Substitutions in a nanobody directed at polyketide synthase PksL

The nanobody covered a patch of helices and loops on polyketide synthase PksL from an unclassified Luteibacter. This surface combined exposed phenylalanine, leucine and isoleucine side chains with polar and charged ones. All structures and outcomes described here were predicted by computation, and none was measured.

Target sequence, possibly a single domain of the protein: MVDNDQLQASTEAYLERVVLEAFEEADPPLDPADHPFDADTPFRDFGIDSFLVLKILIRLERDFGSLPKTLMFEHTNIQELASYLATEHAEAASWVASEGQVSSTT

Starting nanobody sequence: QVQLVETGGGLVQAGGSLRLSCATSGFDISFLAMGWYRQAPGKERELVASIDRDGSTNYADSVKGRFTISRDNAKNTISLEMNSLKPDDTAVYYCNILLGPGIPLDNWGQGTQVTVSS

A model of the two together, with the target as the first chain:
């Protein structure tokens, strides 16, 4: 019984974790203190390159199944991408929210 | 919507030159690696030139020294200057985003035909 605002917020939190994990996996790793972002920061301002975009897409496809490869180019920040996932892939979005151990206890 | 529109192809004599252009829309190329591919009849599409976000370039051995890739992030375009063209360069040329080594986006434009007569 997760409403759309809660699903949006948990999907944004999931995407933030995915981005931060991708920063750690970069070569060299990206320090979040040097690459700050929030939900409406355009991806082009994260300091990421095409290869890191690919790593993020691979992670998303593992959790959501087949997704357009244009995804992060059509939805250019975390807020927009989360809205797409929560709307067009709501069941998977609800699943990844629970797997990330984000609890809607309030 | 992501769109890639290639222009600048045509018929040219061997030894001639052409400049291809790729207009992109629906996305921002400024942080992306981009490339030019070509596909000759009956052959697989192959990467001939690439340029990363910092302007570093790579070329296939078959075109090295003859082709120059460039980018204009402000206009959201990339270009391919082709000199000393050979009949073996005859192909349809496509631009695309490079997500990694040998990994183009699976969204292609119509391409632009380059025909080099002997």
């Amino acid at each position: 019984m997760v409403d759309n605002d809660q699903l949006q917020a948990s999907t944004e939190a999931y995407l933030e974790r995915v981005v931060l994990e991708a920063f750690e996996e970069a070569d060299p790793p990206l320090d979040p203190a040097d690459h700050p972002f929030d939900a409406d920061t355009p991806f082009r301002d994260f300091g990421i390159d095409s290869f890191l975009v690919l790593k993020i897409l691979i992670r998303l496809e593992r959790d959501f199944g087949s997704l357009p490869k244009t995804l992060m180019f059509e939805h250019t920040n975390i807020q927009e991408l989360a809205s797409y996932l929560a709307t067009e892939h709501a069941e998977a979005a609800s699943w990844v929210a629970s797997e990330g151990q984000v609890s809607s206890t309030t | 919507q992501v769109q890639l529109v290639e222009t600048g192809g045509g018929l040219v004599q061997a030894g001639g030159s052409l400049r291809l252009s790729c207009a992109t829309s629906g996305f921002d190329i400024s942080f992306l690696a981009m490339g030019w591919y070509r596909q000759a009849p009956g052959k697989e599409r192959e990467l001939v030139a690439s340029i990363d976000r910092d302007g570093s370039t790579n070329y296939a051995d078959s075109v090295k020294g003859r082709f120059t890739i460039s980018r204009d992030n402000a206009k959201n375009t990339i270009s391919l200057e082709m000199n000393s063209l050979k009949p073996d360069d005859t192909a349809v040329y496509y631009c695309n985003i490079l997500l990694g080594p040998g990994i183009p986006l699976d969204n292609w434009g119509q391409g632009t035909q380059v025909t080099v007569s002997s």

Residues were numbered sequentially along each chain, not by an antibody scheme. All substitutions were in the binder, and each mutant was made from and compared with the incumbent, the best design up to that point.

(1) The first mutant changed L to V at position 105 in CDR3, where the leucine had rested against target K69, T70 and F73. The substitution was computed to be favorable and was kept. V105 retained K69 and T70 but no longer reached F73. Binder V2 gained a backbone hydrogen bond to target E74, while binder F31, L32 and N107 lost contact with target I48, S50 and T70, respectively. The shorter side chain may have let the binder settle differently.

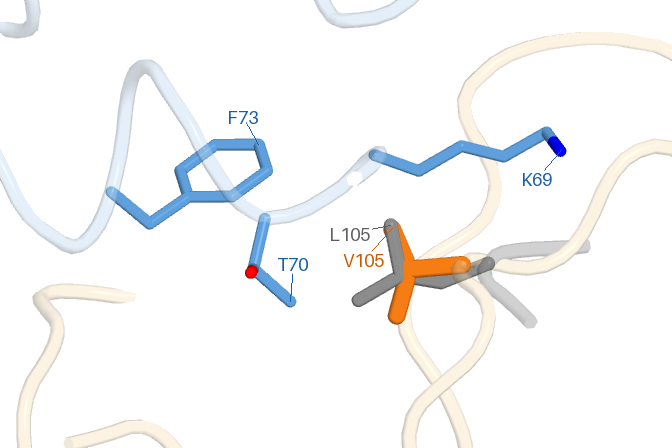
L to V at position 105, with the old side chain in gray, the new one in orange and target K69, T70 and F73 in blue. Dashes in these pictures mark polar contacts in a single prediction; the text follows the consensus of the predictions, so the two can differ.

(2) In CDR1, L to M at position 32 replaced a leucine that touched target F73. This was computed to be unfavorable, and the incumbent stood. M32 reached target S50 as well as F73, but the hydrogen bond from binder V2 to target E74 disappeared, a loss that may have outweighed the added contact.

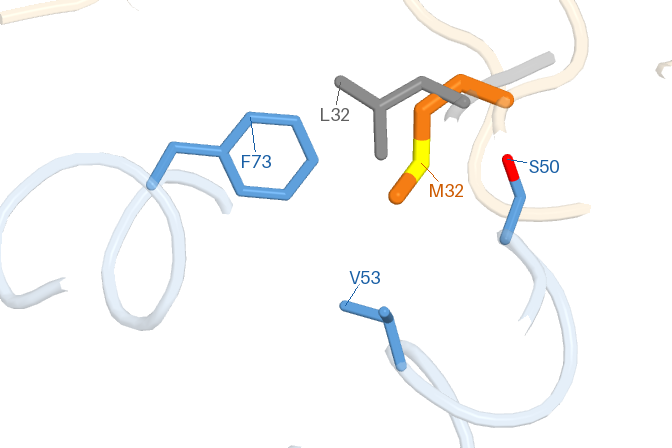
L to M at position 32, with target S50, V53 and F73.

(3) F to W at position 31 was combined with L to M at position 32. In the incumbent, F31 lay against target R44 and F73, and L32 against F73. The pair was computed to be favorable, and both were carried forward. W31 spanned target F43, R44, I48, V53 and F73, while M32 met S50, V53 and F73. Binder G100 gained a backbone hydrogen bond with target S50 as binder A33 and L98 lost theirs, and binder P101 and N107 picked up target F51 and T70, respectively. Since only W31 distinguished this mutant from the previous one, its larger ring probably supplied the gain by covering more hydrophobic surface.

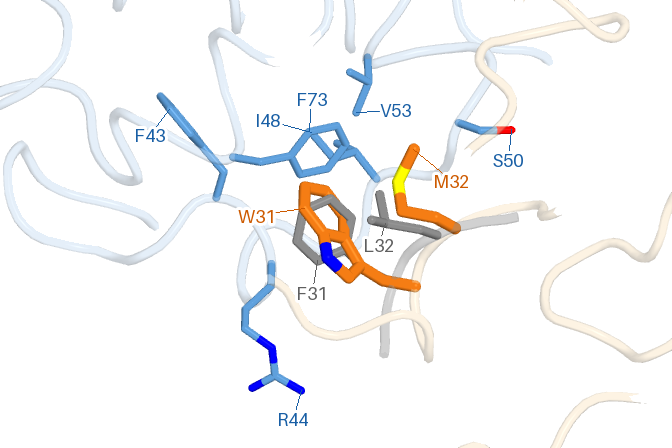
F to W at position 31 and L to M at position 32, with target F43, R44, I48, S50, V53 and F73.

(4) S to D at position 30 altered a CDR1 serine that had no stable contact with the target. The mutant was computed to be favorable and became the incumbent. D30 formed a salt bridge with target R44, and this added charge pairing was the likely reason.

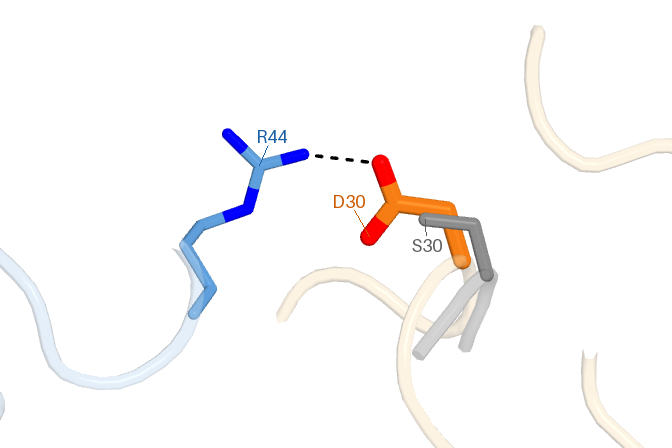
S to D at position 30, with target R44.

(5) V to H at position 105 replaced the valine lying against target K69 and T70. The result was computed to be strongly unfavorable, so valine stayed. The binder could not be placed reliably on the target, leaving no contacts to interpret. A bulkier, more polar ring may have fitted poorly beside the lysine.

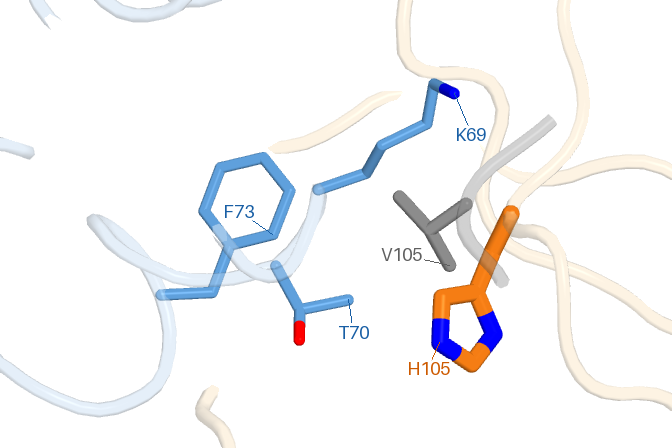
V to H at position 105, with target K69, T70 and F73.

(6) Two CDR3 substitutions came together, L to I at position 99 and G to R at position 100. L99 had contacted target L54, K69 and F73, and G100 had shared a backbone hydrogen bond with target S50. Computed to be strongly unfavorable, the pair was discarded. No dependable binding geometry emerged. Arginine might have crowded the close approach of the two backbones, but this mutant alone could not separate the two changes.

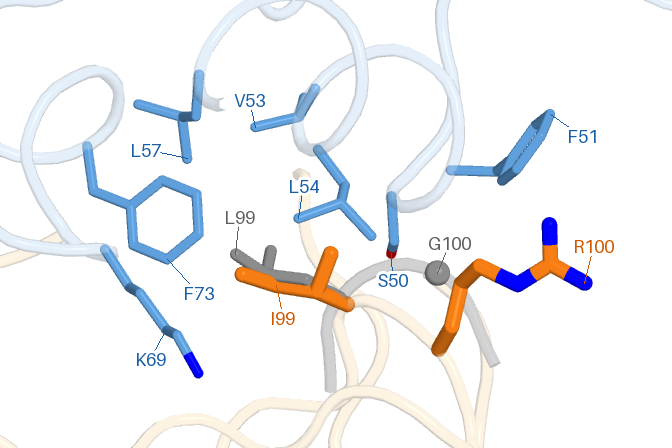
L to I at position 99 and G to R at position 100, with target residues including S50, L54, K69 and F73.

(7) L to I at position 99 was then made alone, at the leucine touching target L54, K69 and F73. It was computed to be unfavorable and was not kept. I99 touched the same residues, so the contacts did not explain the result, although branching nearer the backbone may have worsened the fit. The milder penalty suggested that R100 had added to the previous loss.

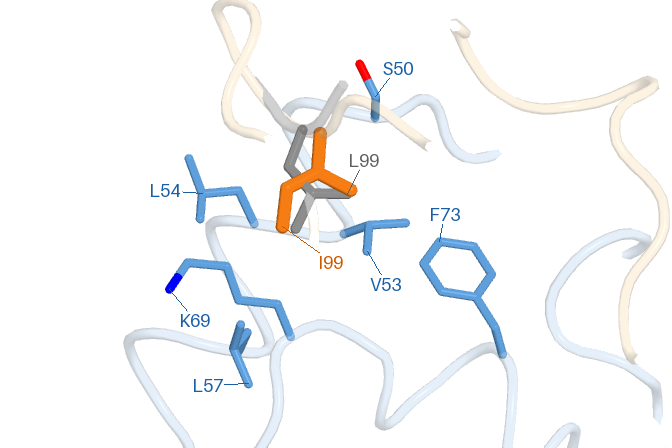
L to I at position 99, with target residues including L54, K69 and F73.

(8) F to R at position 27 exchanged a CDR1 ring that leaned on target F73. The effect was computed to be strongly unfavorable, and F27 remained. R27 still contacted F73, hydrogen-bonded to its backbone and formed a salt bridge with target E74. These polar gains apparently could not repay the loss of aromatic packing or the cost of partly burying a charge.

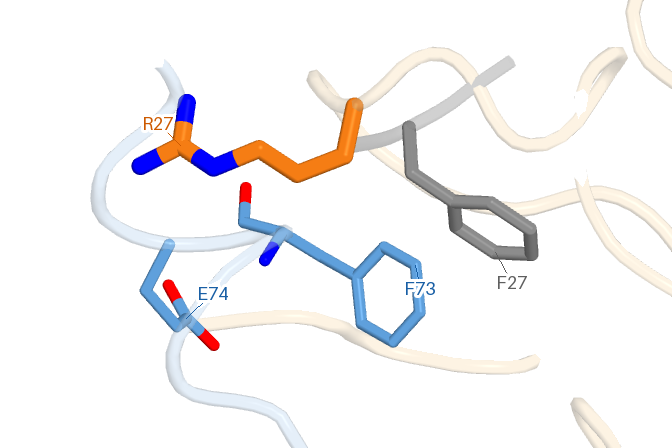
F to R at position 27, with target F73 and E74.

(9) D to T at position 28 in CDR1 accompanied R to N at position 53 in CDR2. D28 had made packing contact and a salt bridge with target R44, and binder R53 had hydrogen-bonded to the backbone of target I48. The combination was computed to be neutral, leaving the incumbent in place. T28 only grazed R44, and N53 had no persistent contact. Both original interactions seemed dispensable, perhaps because they were exposed to solvent and binder D30 already paired with R44.

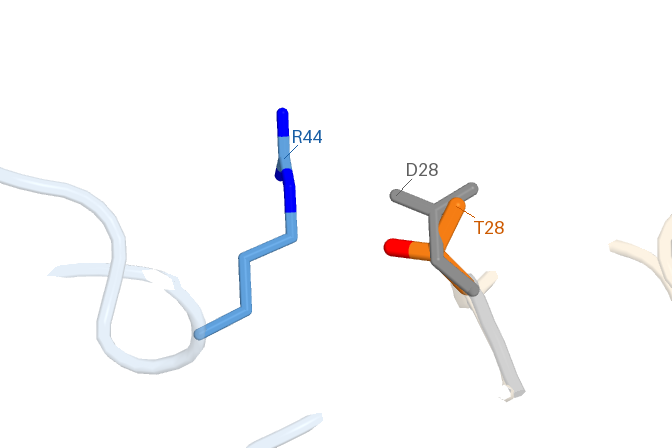
D to T at position 28, with target R44.

(10) P to D at position 104 changed a CDR3 proline that only brushed target K69. This mutant was computed to be unfavorable and was set aside. D104 was equally marginal and formed no salt bridge. Binder L99 lost target F73, and binder D106 lost its hydrogen bond to the K69 backbone, suggesting that proline had helped hold the loop in shape.

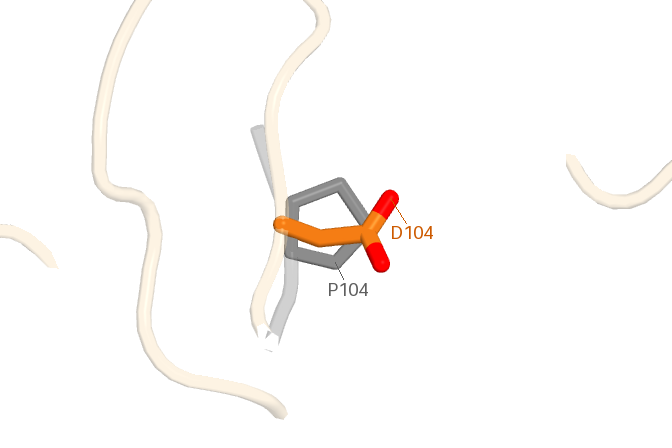
P to D at position 104, with no target residue near enough to be drawn.

(11) D to Y at position 28 replaced the aspartate that lay against target R44 and paired with its charge. The substitution was computed to be favorable and joined the incumbent. Y28 kept the packing without the salt bridge. An aromatic ring offers arginine a broad face, which may have served better than aspartate or the small threonine while binder D30 supplied the opposite charge.

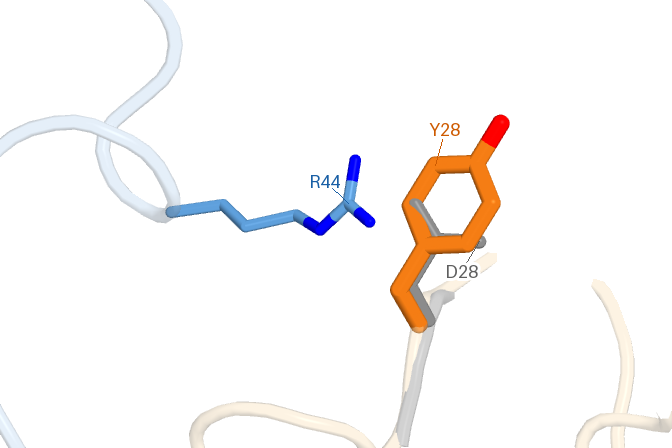
D to Y at position 28, with target R44.

(12) D to S at position 30 and M to L at position 32 restored two starting residues. D30 had bridged to target R44, and M32 had contacted target D49, S50, V53 and F73. Together they were computed to be strongly unfavorable, and neither was adopted. S30 made no lasting contact, L32 reached only S50 and F73, and binder F27 lost target F73. Both the missing salt bridge and the reduced packing may have contributed, in unknown shares.

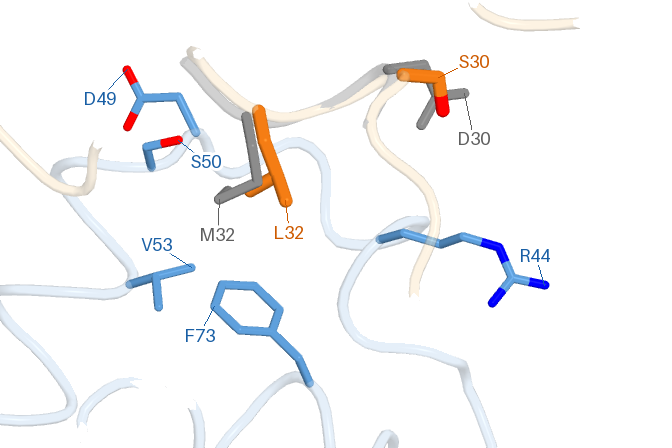
D to S at position 30 and M to L at position 32, with target R44, D49, S50, V53 and F73.

(13) A to S at position 33 added a hydroxyl to a CDR1 residue whose backbone hydrogen-bonded to target S50 in the incumbent. The change was computed to make little difference, and alanine was retained. S33 made the same bond, as might be expected of a main-chain interaction when one small side chain replaces another.

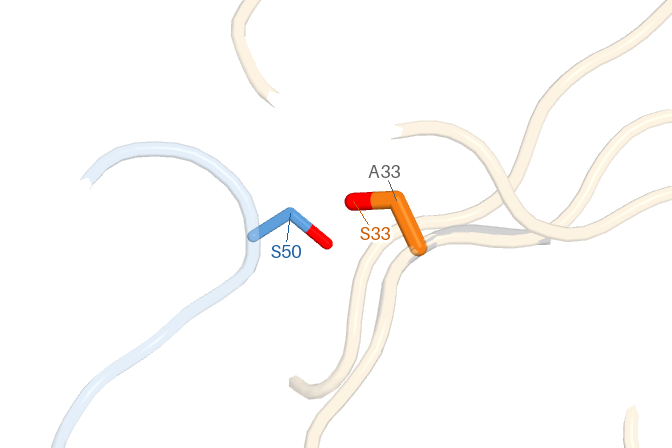
A to S at position 33, with target S50.

(14) L to Y at position 99 was paired with G to M at position 100. L99 had sat among target V53, L54, K69 and F73, with G100 bonded to the backbone of target S50. The mutant was computed to be strongly unfavorable and was dropped. Its placement on the target was uncertain. Two larger side chains may have overfilled a closely fitting stretch of CDR3, though neither could be blamed individually.

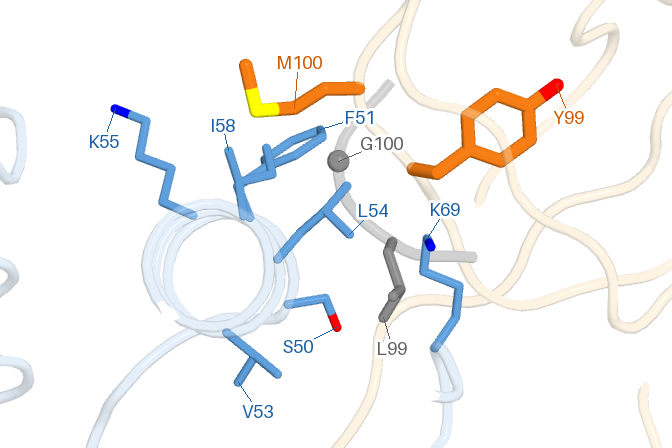
L to Y at position 99 and G to M at position 100, with target residues including S50, V53, L54 and K69.

(15) At the end of CDR3, D to S at position 106 came with N to F at position 107. D106 had lain against target K69 and hydrogen-bonded to its backbone, whereas N107 scarcely met target T70. The outcome was computed to be strongly unfavorable, so the incumbent was unchanged. S106 and F107 only skimmed K69 and T70, respectively. Binder Q1 and V2 also lost their backbone hydrogen bonds to target E74, and V2 lost target F73. The pair appeared to loosen both CDR3 and the binder's N terminus.

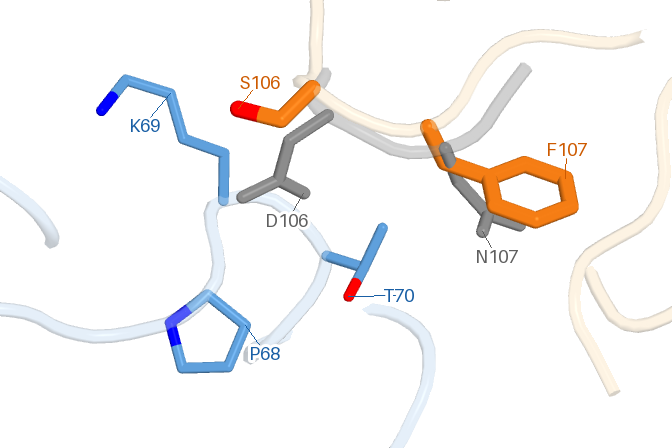
D to S at position 106 and N to F at position 107, with target P68, K69 and T70.

(16) W to Y at position 31 exchanged the ring that covered target F43, R44, I48, V53 and F73. Tyrosine was computed to be unfavorable, and tryptophan stayed. Y31 held only R44 and I48, while binder R53 and P101 lost target D49 and F51, respectively. Like the original phenylalanine, this single ring was probably too small to span the patch.

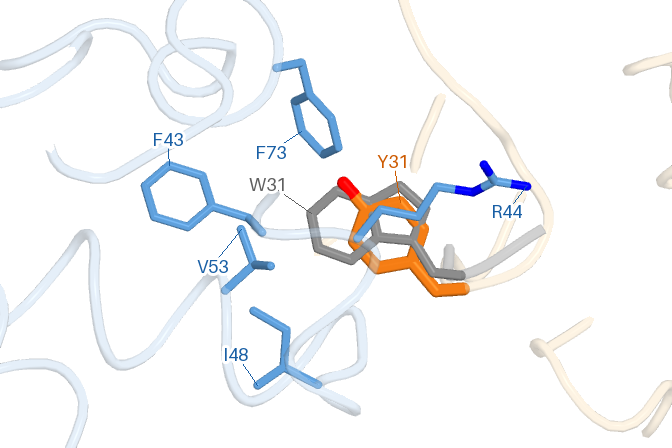
W to Y at position 31, with target F43, R44, I48, V53 and F73.

(17) R to N at position 53 was made by itself, replacing the arginine that bonded to the backbone of target I48 and touched target D49. It was computed to be neutral and was not carried forward. N53 had no regular partner, while binder I103 gained contact with target L54. Either the arginine contributed little or the new contact offset its loss.

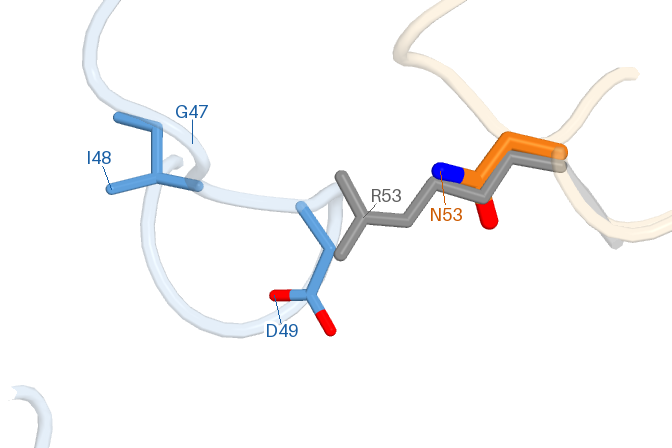
R to N at position 53, with target G47, I48 and D49.

(18) D to G at position 30 was combined with D to E at position 106. D30 had paired with target R44, and D106 had engaged target K69 through packing and a hydrogen bond to its backbone. This combination was computed to be strongly unfavorable and was rejected. No trustworthy arrangement of the complex was obtained. Glycine could not form the salt bridge, and the longer glutamate may have misplaced its carboxylate, but their effects were not separated.

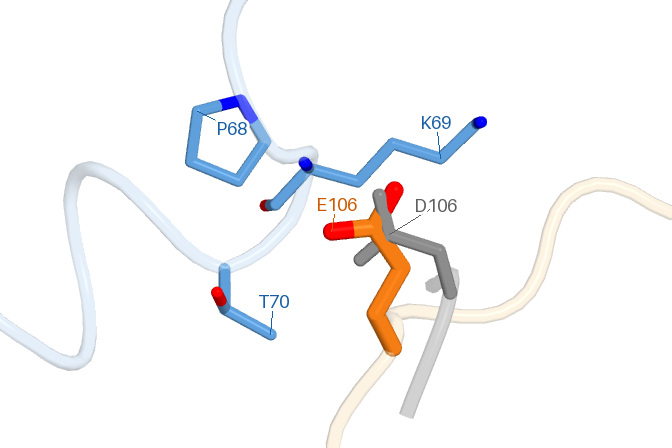
D to E at position 106, with target P68, K69 and T70.

The best design overall was mutant 11, which carried Y28, D30, W31, M32 and V105. It was computed to be far more favorable than the starting nanobody, and its interface was predicted with confidence.

Final sequence: QVQLVETGGGLVQAGGSLRLSCATSGFYIDWMAMGWYRQAPGKERELVASIDRDGSTNYADSVKGRFTISRDNAKNTISLEMNSLKPDDTAVYYCNILLGPGIPVDNWGQGTQVTVSS

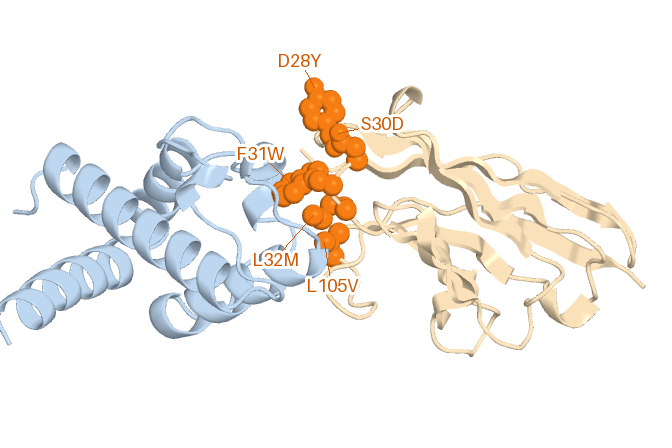
The final complex, with the target in pale blue, the binder in pale orange and side chains that differ from the start as orange spheres.

The predictions favored a binder whose CDR1 covered the hydrophobic surface around target I48, V53 and F73, using phenylalanine at position 27 and the large tryptophan ring at 31. Methionine at 32 accompanied that tryptophan but was unfavorable beside the original phenylalanine. Target R44 was best served by an aspartate at binder position 30 and an aromatic face at 28.

In CDR3, the predictions favored leucine at 99 against target L54 and F73, glycine at 100 beside the backbone of target S50, and proline at 104. They also favored a compact valine at 105 and an aspartate at 106 against target K69, although positions 100 and 106 were varied only in pairs. Serine at binder position 33 and asparagine at 53 were tolerated without gain. The changes to avoid, by these predictions, were arginine at 27, a smaller ring at 31, added bulk at 99 and 100, histidine at 105, and combinations that removed binder D30 or D106.